User: The binder covers a patch of strands, loops and a short helical stretch on ThiS, a bacterial thiamine biosynthesis protein. What holds it there?

Target: MKIIVSGEKKEVAENLTVAALFEQEKVETPQYVTVSVNEEFIESGSFADRILHEGDEVEFLYFMGGGK

Starting antibody Fv: VH: QVQLVESGGGVVKPGGSLRVSCVVSGFTFRRSLMHWVRQAPGKGLEWVSSILFGGSYTNYAESVKGRFTISRDNAKNSLYLQMNSLRAEDTAVYYCARELEPFSEDNNKPPWGQGTLVTVSS VL: QAVVTQPPSVSGAPGQRVIISCTGSGSNIGADSFVHWYQQLPGTAPKLLIYGNNERASGVPDRFSGSKSGTSASLAITGLQAEDEADYYCQSDGDGYAWVFGGGTKLTVL

Co-folded model of the target and the binder:
Amino acid sequence: MKIIVSGEKKEVAENLTVAALFEQEKVETPQYVTVSVNEEFIESGSFADRILHEGDEVEFLYFMGGGK
Amino acid sequence: QVQLVESGGGVVKPGGSLRVSCVVSGFTFRRSLMHWVRQAPGKGLEWVSSILFGGSYTNYAESVKGRFTISRDNAKNSLYLQMNSLRAEDTAVYYCARELEPFSEDNNKPPWGQGTLVTVSS
Amino acid sequence: QAVVTQPPSVSGAPGQRVIISCTGSGSNIGADSFVHWYQQLPGTAPKLLIYGNNERASGVPDRFSGSKSGTSASLAITGLQAEDEADYYCQSDGDGYAWVFGGGTKLTVL
Repeated sequence: MKIIVSGEKKEVAENLTVAALFEQEKVETPQYVTVSVNEEFIESGSFADRILHEGDEVEFLYFMGGGK
Repeated sequence: QVQLVESGGGVVKPGGSLRVSCVVSGFTFRRSLMHWVRQAPGKGLEWVSSILFGGSYTNYAESVKGRFTISRDNAKNSLYLQMNSLRAEDTAVYYCARELEPFSEDNNKPPWGQGTLVTVSS
Repeated sequence: QAVVTQPPSVSGAPGQRVIISCTGSGSNIGADSFVHWYQQLPGTAPKLLIYGNNERASGVPDRFSGSKSGTSASLAITGLQAEDEADYYCQSDGDGYAWVFGGGTKLTVL
């Protein structure tokens, strides 16, 4: 399936979780990251349960106050 | 230039309600984490509330939970604080604040505005 | 509730060095956290002085410096001047994107 990750189109496995995408993207400062899917906040405790769908827009946003 | 302009302060009786507003410019508001901070006369700074970019995640200081509601309108670059069941101890200058971002060029610009005064008085 | 602690006051003579401490409870000041410092002159809004532990905000002289070690942060002011007389606040992070402010430190220049 195709999704958008930080503005770039990517082909990913069907039923990929946010957790698996987070691992694949090798985020450099994971302690400061906040994850958005279609402009909705995904808290870190939900990463393993959130399934991505065709056309989802995923962003990694960084705040000094942290993502956790 | 980053600007944050608070408004809507005034005098209100205990038990009353007031909404303060903040209009921002010069940064991408719809991707921001925003806060309200207050300062009672002669006192220190106190965090009041936070809201994430989507508007669905909010958090509040214990002193205001159940009485105050933070909200945002990303199309209008506006942040709001609805204050209900006001008490004398809510008297303060209310500041609208933006969260800083690692590696951002905007971190050296003002994080909050000049504030708006709310007075809760009999 | 997360708490950070500042001394209520510090003082120094012109030209001297002063240090203002900001001590947390581990979970709010630590290895991955950021501490910010604000200067508040009487009758004005607080002004960002130091961000990200040790970065000076625009227009802040280099005689102001910040540092963080363990569960504490420090603001150092060298070459103390009369116009430095103000209230100083540190700010750390709490749970759930909350902010935690220190109680403030009044700096008096004697």

Expert: Everything here, structures and effects alike, is predicted rather than measured. Numbering runs sequentially along each chain. HC and LC mark the binder's heavy and light chains, and unprefixed residues are the target's.

HC R30 and HC R31 form salt bridges with E39 and E59. HC F53 lies across T34, S36, F41, L61 and F63. HC L100 hydrogen-bonds to M64 backbone to backbone, and several LC side chains surround that methionine.

User: Taking the start as the reference, is HC S32→L, HC F53→M and HC N107→L a gain, a loss or neutral?

Expert: A large predicted loss. HC S32 and HC N107 only graze F63 and M64, while HC F53 has broad contact. The candidate has no reliable pose, so no single edit can be blamed.

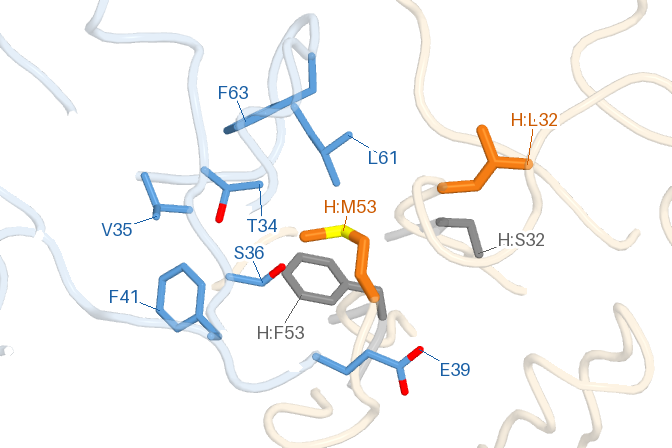
HC F53→M and HC S32→L near target S36, F41 and F63, with old side chains gray, new ones orange and target residues blue. Only one of the repeated predictions is pictured each time, with dashes for its possible hydrogen bonds; some don't hold up in repeat predictions, and the text doesn't count them.

User: Which way does affinity move with HC F53→Q and LC F34→W?

Expert: Sharply downward in the prediction, and the placement is again uncertain. Glutamine may be too polar beside F41, L61 and F63, or tryptophan too bulky where LC F34 meets Y32 and M64.

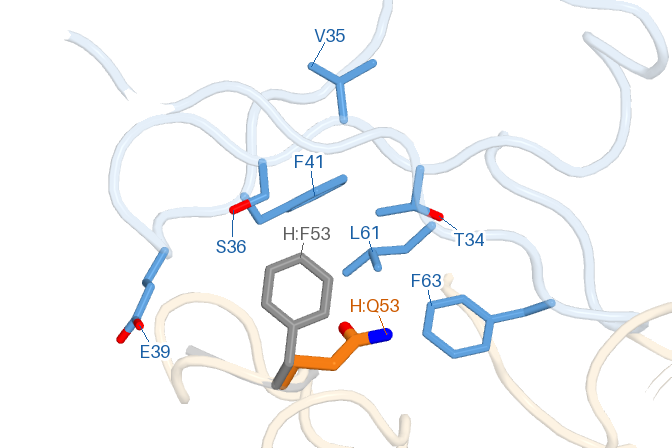
HC F53→Q, laid onto the earlier design's pose, with target F41, L61 and F63.

User: Would HC E99→M, HC P102→R and LC Y97→Q bind less well than the reference?

Expert: Yes, it is expected to. HC M99 keeps F63 and adds G65. HC R102 gains a backbone hydrogen bond with Y62 but leaves F63. LC Q97 trades a hydrogen bond to T34 for one to the G67 backbone, and LC D32 loses Q31 and Y32. The losses seem to outweigh the additions.

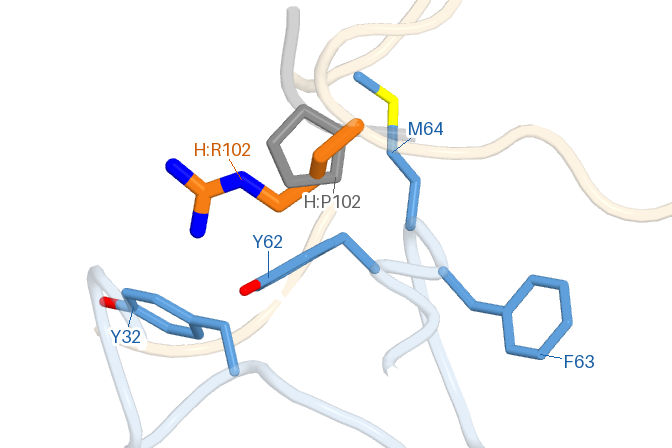
HC P102→R with target Y32, Y62, F63 and M64.

User: Quick check on HC E99→L with HC E101→L: gain, loss or wash?

Expert: A heavy computed loss, with no trustworthy pose. HC E99 rests against F63, and HC E101 brushes Y62, F63 and M64. Leucine might seem suited to those neighbors, but removing both charges could unsettle the loop.

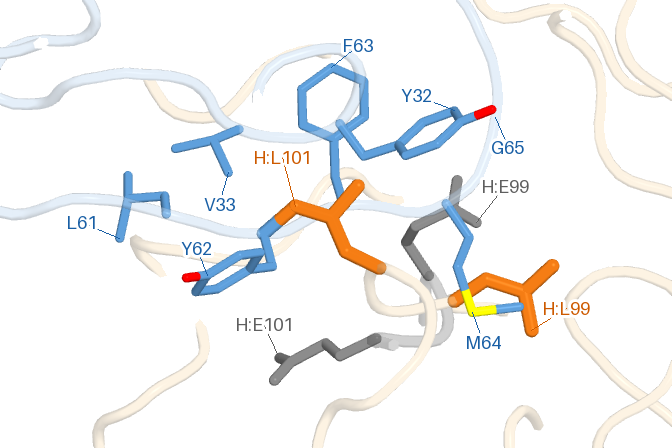
HC E99→L and HC E101→L with target Y62, F63 and M64.

User: What would you expect from HC R30→I and LC G52→K?

Expert: Probably weaker binding. LC K52 reaches M64, which glycine hardly meets, but isoleucine cannot keep the salt bridge to E39, and HC F53 slips off F63. The missing charge pair is a plausible cause.

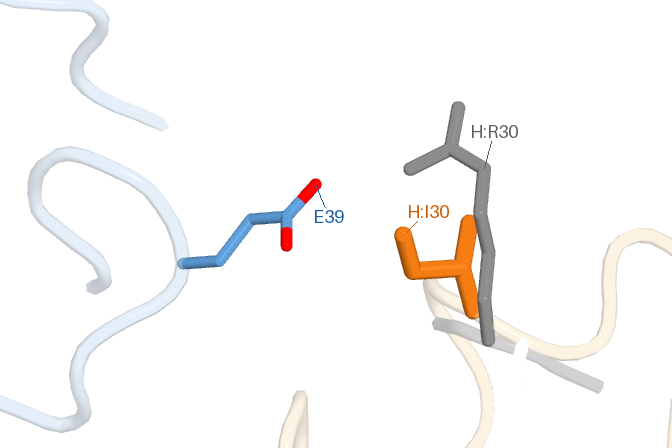
HC R30→I with target E39.

User: How would you label HC F53→L with LC F34→I?

Expert: A large predicted gain, so this candidate becomes the reference. HC L53 touches S36, E40 and F41, giving up T34, L61 and F63. LC I34 keeps M64 but leaves Y32, as does LC D32. Meanwhile HC S56 hydrogen-bonds to the F41 backbone and LC Y97 settles against T34. Smaller, branched hydrophobics may let the loops seat better, though the two edits cannot be separated.

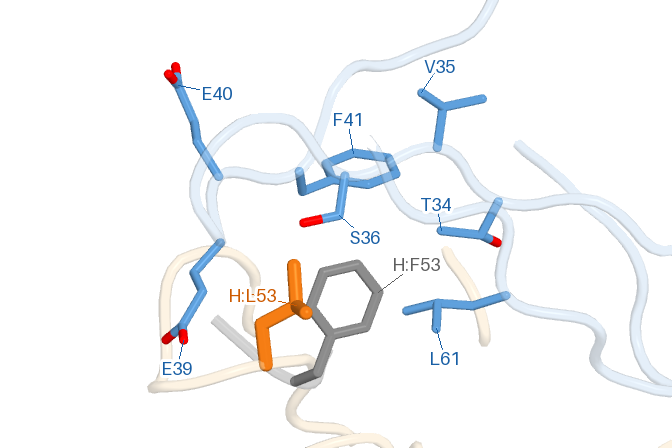
HC F53→L with target S36, E40 and F41.

User: Where does affinity go with LC I34→V, LC Y51→N and LC G52→R?

Expert: Far downward, as modelled. LC V34 still meets M64 and LC R52 gains contact with it, but LC N51 largely loses the contact tyrosine makes. HC F103 also leaves T29. The methionine may prefer nonpolar surroundings to an amide and a charge.

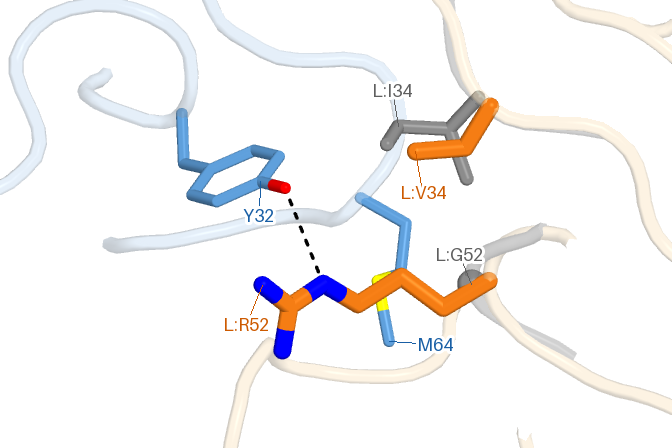
LC I34→V and LC G52→R with target Y32 and M64.

User: Would HC R31→Y, HC L52→I and LC Y97→D bind less well?

Expert: Yes, far less well by prediction, and no dependable pose emerges. Tyrosine cannot replace the salt bridge from HC R31 to E59. Isoleucine reshapes a side chain resting on F41 and F63, and aspartate removes a ring lying against T34, F41 and K68. Any of these could matter.

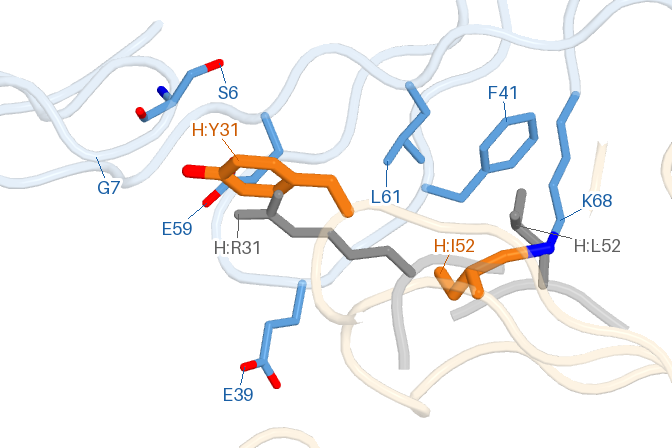
HC R31→Y and HC L52→I with target F41, E59 and L61.

User: Gain, loss or wash for HC R31→K, HC P102→A and LC Y97→F?

Expert: A computed loss. HC K31 preserves the E59 salt bridge but leaves L61. HC A102 gains a backbone hydrogen bond with Y62 yet sheds proline's packing against Y32, Y62, F63 and M64, so it may be too small. LC F97 stays on F41 but has no hydroxyl for T34.

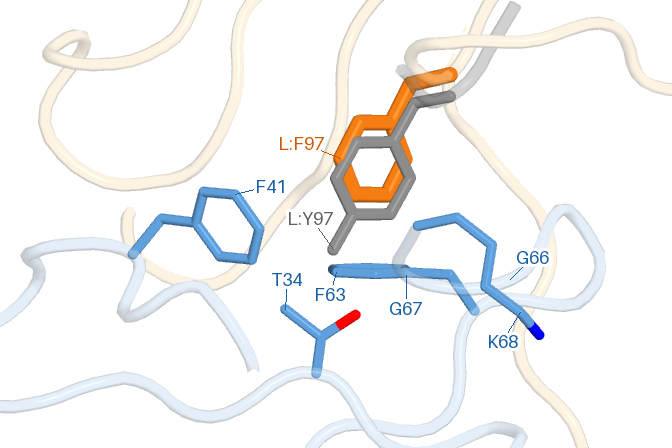
LC Y97→F with target T34, F41, G66 and G67.

User: What should HC L52→F with LC Y97→F do to binding?

Expert: Probably weaken it. HC F52 spreads over T34, S36, E39, E40 and F41, and HC G54 gains a backbone hydrogen bond with E39. However, HC L53 shifts from S36, E40 and F41 to L61, and LC F97 loses the T34 hydrogen bond. The new ring may largely be taking over its neighbor's surface.

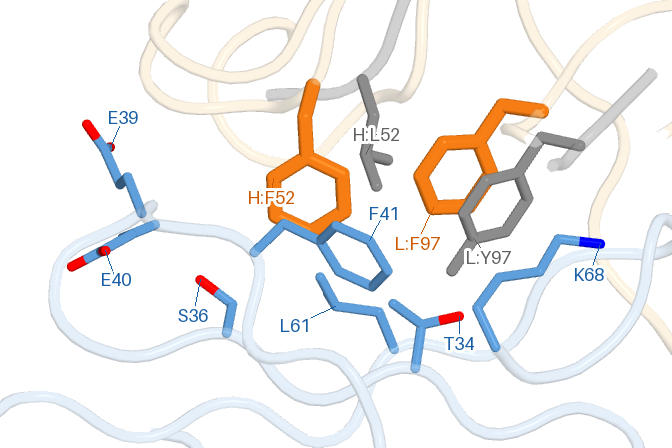
HC L52→F and LC Y97→F with target T34, S36, E39 and F41.

User: And the label for HC L52→F, HC P102→I and LC Y97→F?

Expert: A predicted gain, and all three edits carry into the new reference. Only HC P102→I differs from the previous candidate, so it earns the credit in this background. Unlike proline, isoleucine has a backbone NH, and it hydrogen-bonds with the Y62 backbone while still packing against Y32, Y62 and M64. Alanine makes that bond without the packing, and arginine makes both but brings a charge, so a bulky, neutral side chain seems the best fit. HC L53 now lies against E39, L61 and F63.

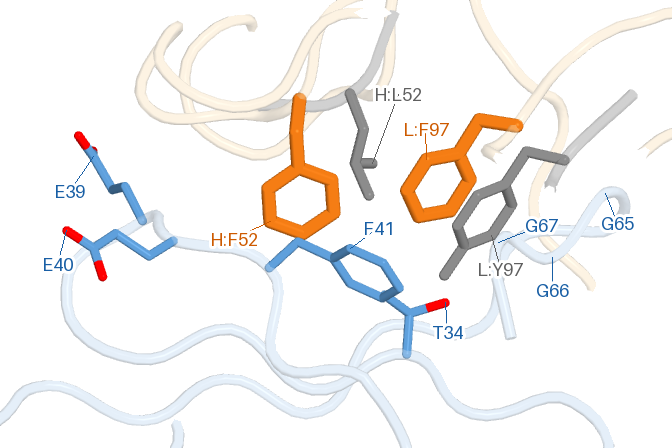
LC Y97→F and HC L52→F with target T34, E39, E40 and F41.

User: Which direction for HC L53→T and HC E101→M?

Expert: Predicted affinity stays about where it is, and the reference stands. HC T53 swaps packing on E39, L61 and F63 for a hydrogen bond to the E39 backbone. HC M101 extends from F63 to L61 and Y62, while HC I102 loses its packing on Y62. These exchanges may cancel.

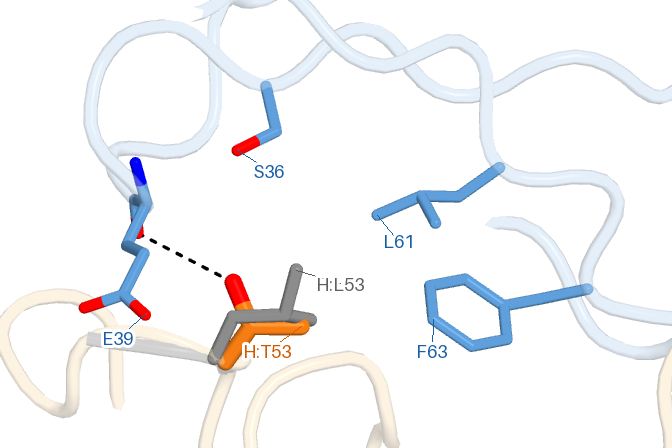
HC L53→T with target E39, L61 and F63.

User: Would HC F52→Y with LC D32→M fall short of the reference?

Expert: Yes, it is predicted to bind less well. HC Y52 adds a hydrogen bond to T34 but loses E39. LC M32 makes no lasting contact, whereas aspartate touches Q31 and Y32 and has a backbone hydrogen bond to Y32. LC D93 also loses its bond to G66. The added hydroxyl apparently does not compensate.

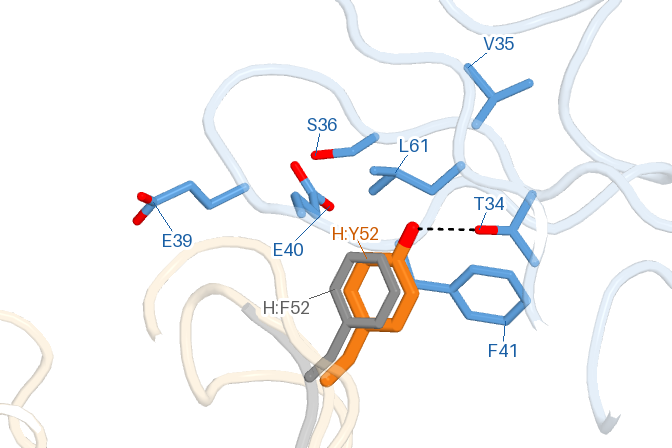
HC F52→Y with target T34, S36, E39 and F41.

User: Quick check on LC D32→Q and LC G96→H?

Expert: A wash in the prediction, so neither is kept. LC Q32 holds Q31 but drops Y32, and LC D93 again lets go of G66. LC H96 forms a backbone hydrogen bond with G67, which glycine only skims, perhaps offsetting those losses.

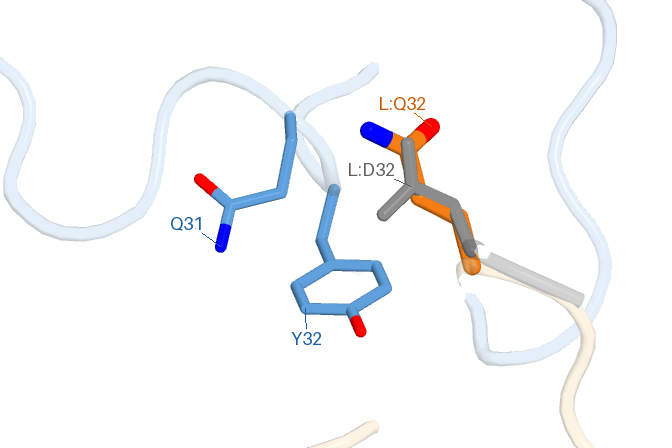
LC D32→Q with target Q31 and Y32.

User: What do you expect of HC F103→Y with LC D93→G?

Expert: Probably stronger binding, which makes it the reference. HC Y103 stays against Y62 and adds a hydrogen bond to T29, a natural role for its hydroxyl. LC G93 gives up the G66 bond and most contact with G65, while HC F52 and LC F97 both reach F63. The new bond or that repacking could be responsible.

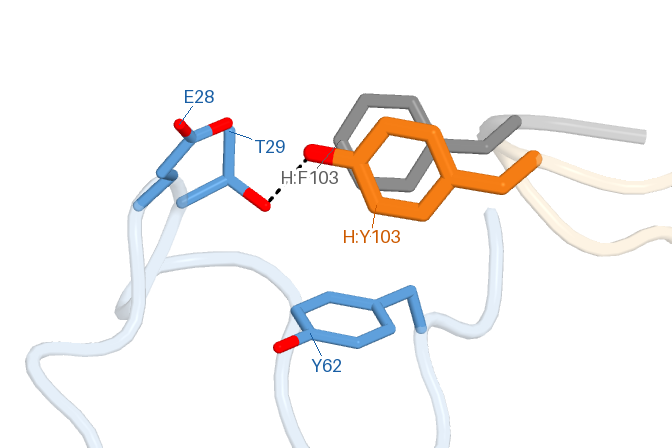
HC F103→Y with target E28, T29 and Y62.

User: Which design is best overall, and what does this target want?

Expert: That last candidate, which has a confidently modelled interface and is predicted to bind far better than the start. It carries HC L52→F, HC F53→L, HC P102→I, HC F103→Y, LC F34→I, LC D93→G and LC Y97→F.

Final design: VH: QVQLVESGGGVVKPGGSLRVSCVVSGFTFRRSLMHWVRQAPGKGLEWVSSIFLGGSYTNYAESVKGRFTISRDNAKNSLYLQMNSLRAEDTAVYYCARELEIYSEDNNKPPWGQGTLVTVSS VL: QAVVTQPPSVSGAPGQRVIISCTGSGSNIGADSIVHWYQQLPGTAPKLLIYGNNERASGVPDRFSGSKSGTSASLAITGLQAEDEADYYCQSGGDGFAWVFGGGTKLTVL

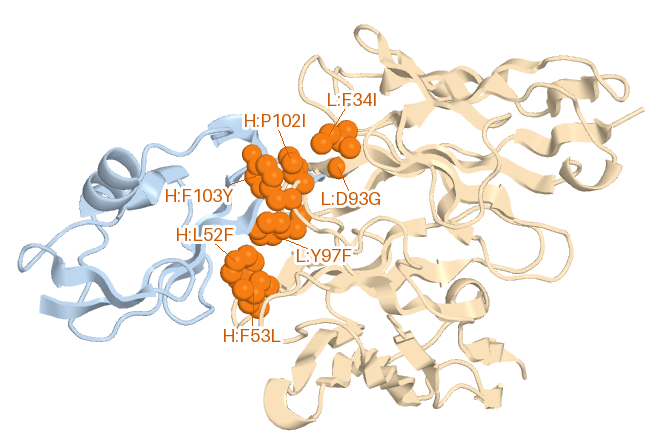
The whole final complex, with the target pale blue, the binder pale orange and side chains that differ from the start as orange spheres.

The predictions favor nonpolar cover for F41, L61 and F63, from phenylalanines at HC 52 and LC 97 and a smaller residue such as leucine at HC 53. Along Y62 to M64, they favor backbone hydrogen bonds from HC 100 and HC 102, with a bulky aliphatic side chain at HC 102 and isoleucine at LC 34. At the edges, they favor arginines at HC 30 and HC 31 facing E39 and E59, and tyrosine at HC 103 reaching T29.

Candidates fare worse when they drop those salt bridges, put polar or charged side chains around M64, lose the ring at LC 97, or replace both HC E99 and HC E101 with leucine. These edits all come in combinations, so each warning is an inference.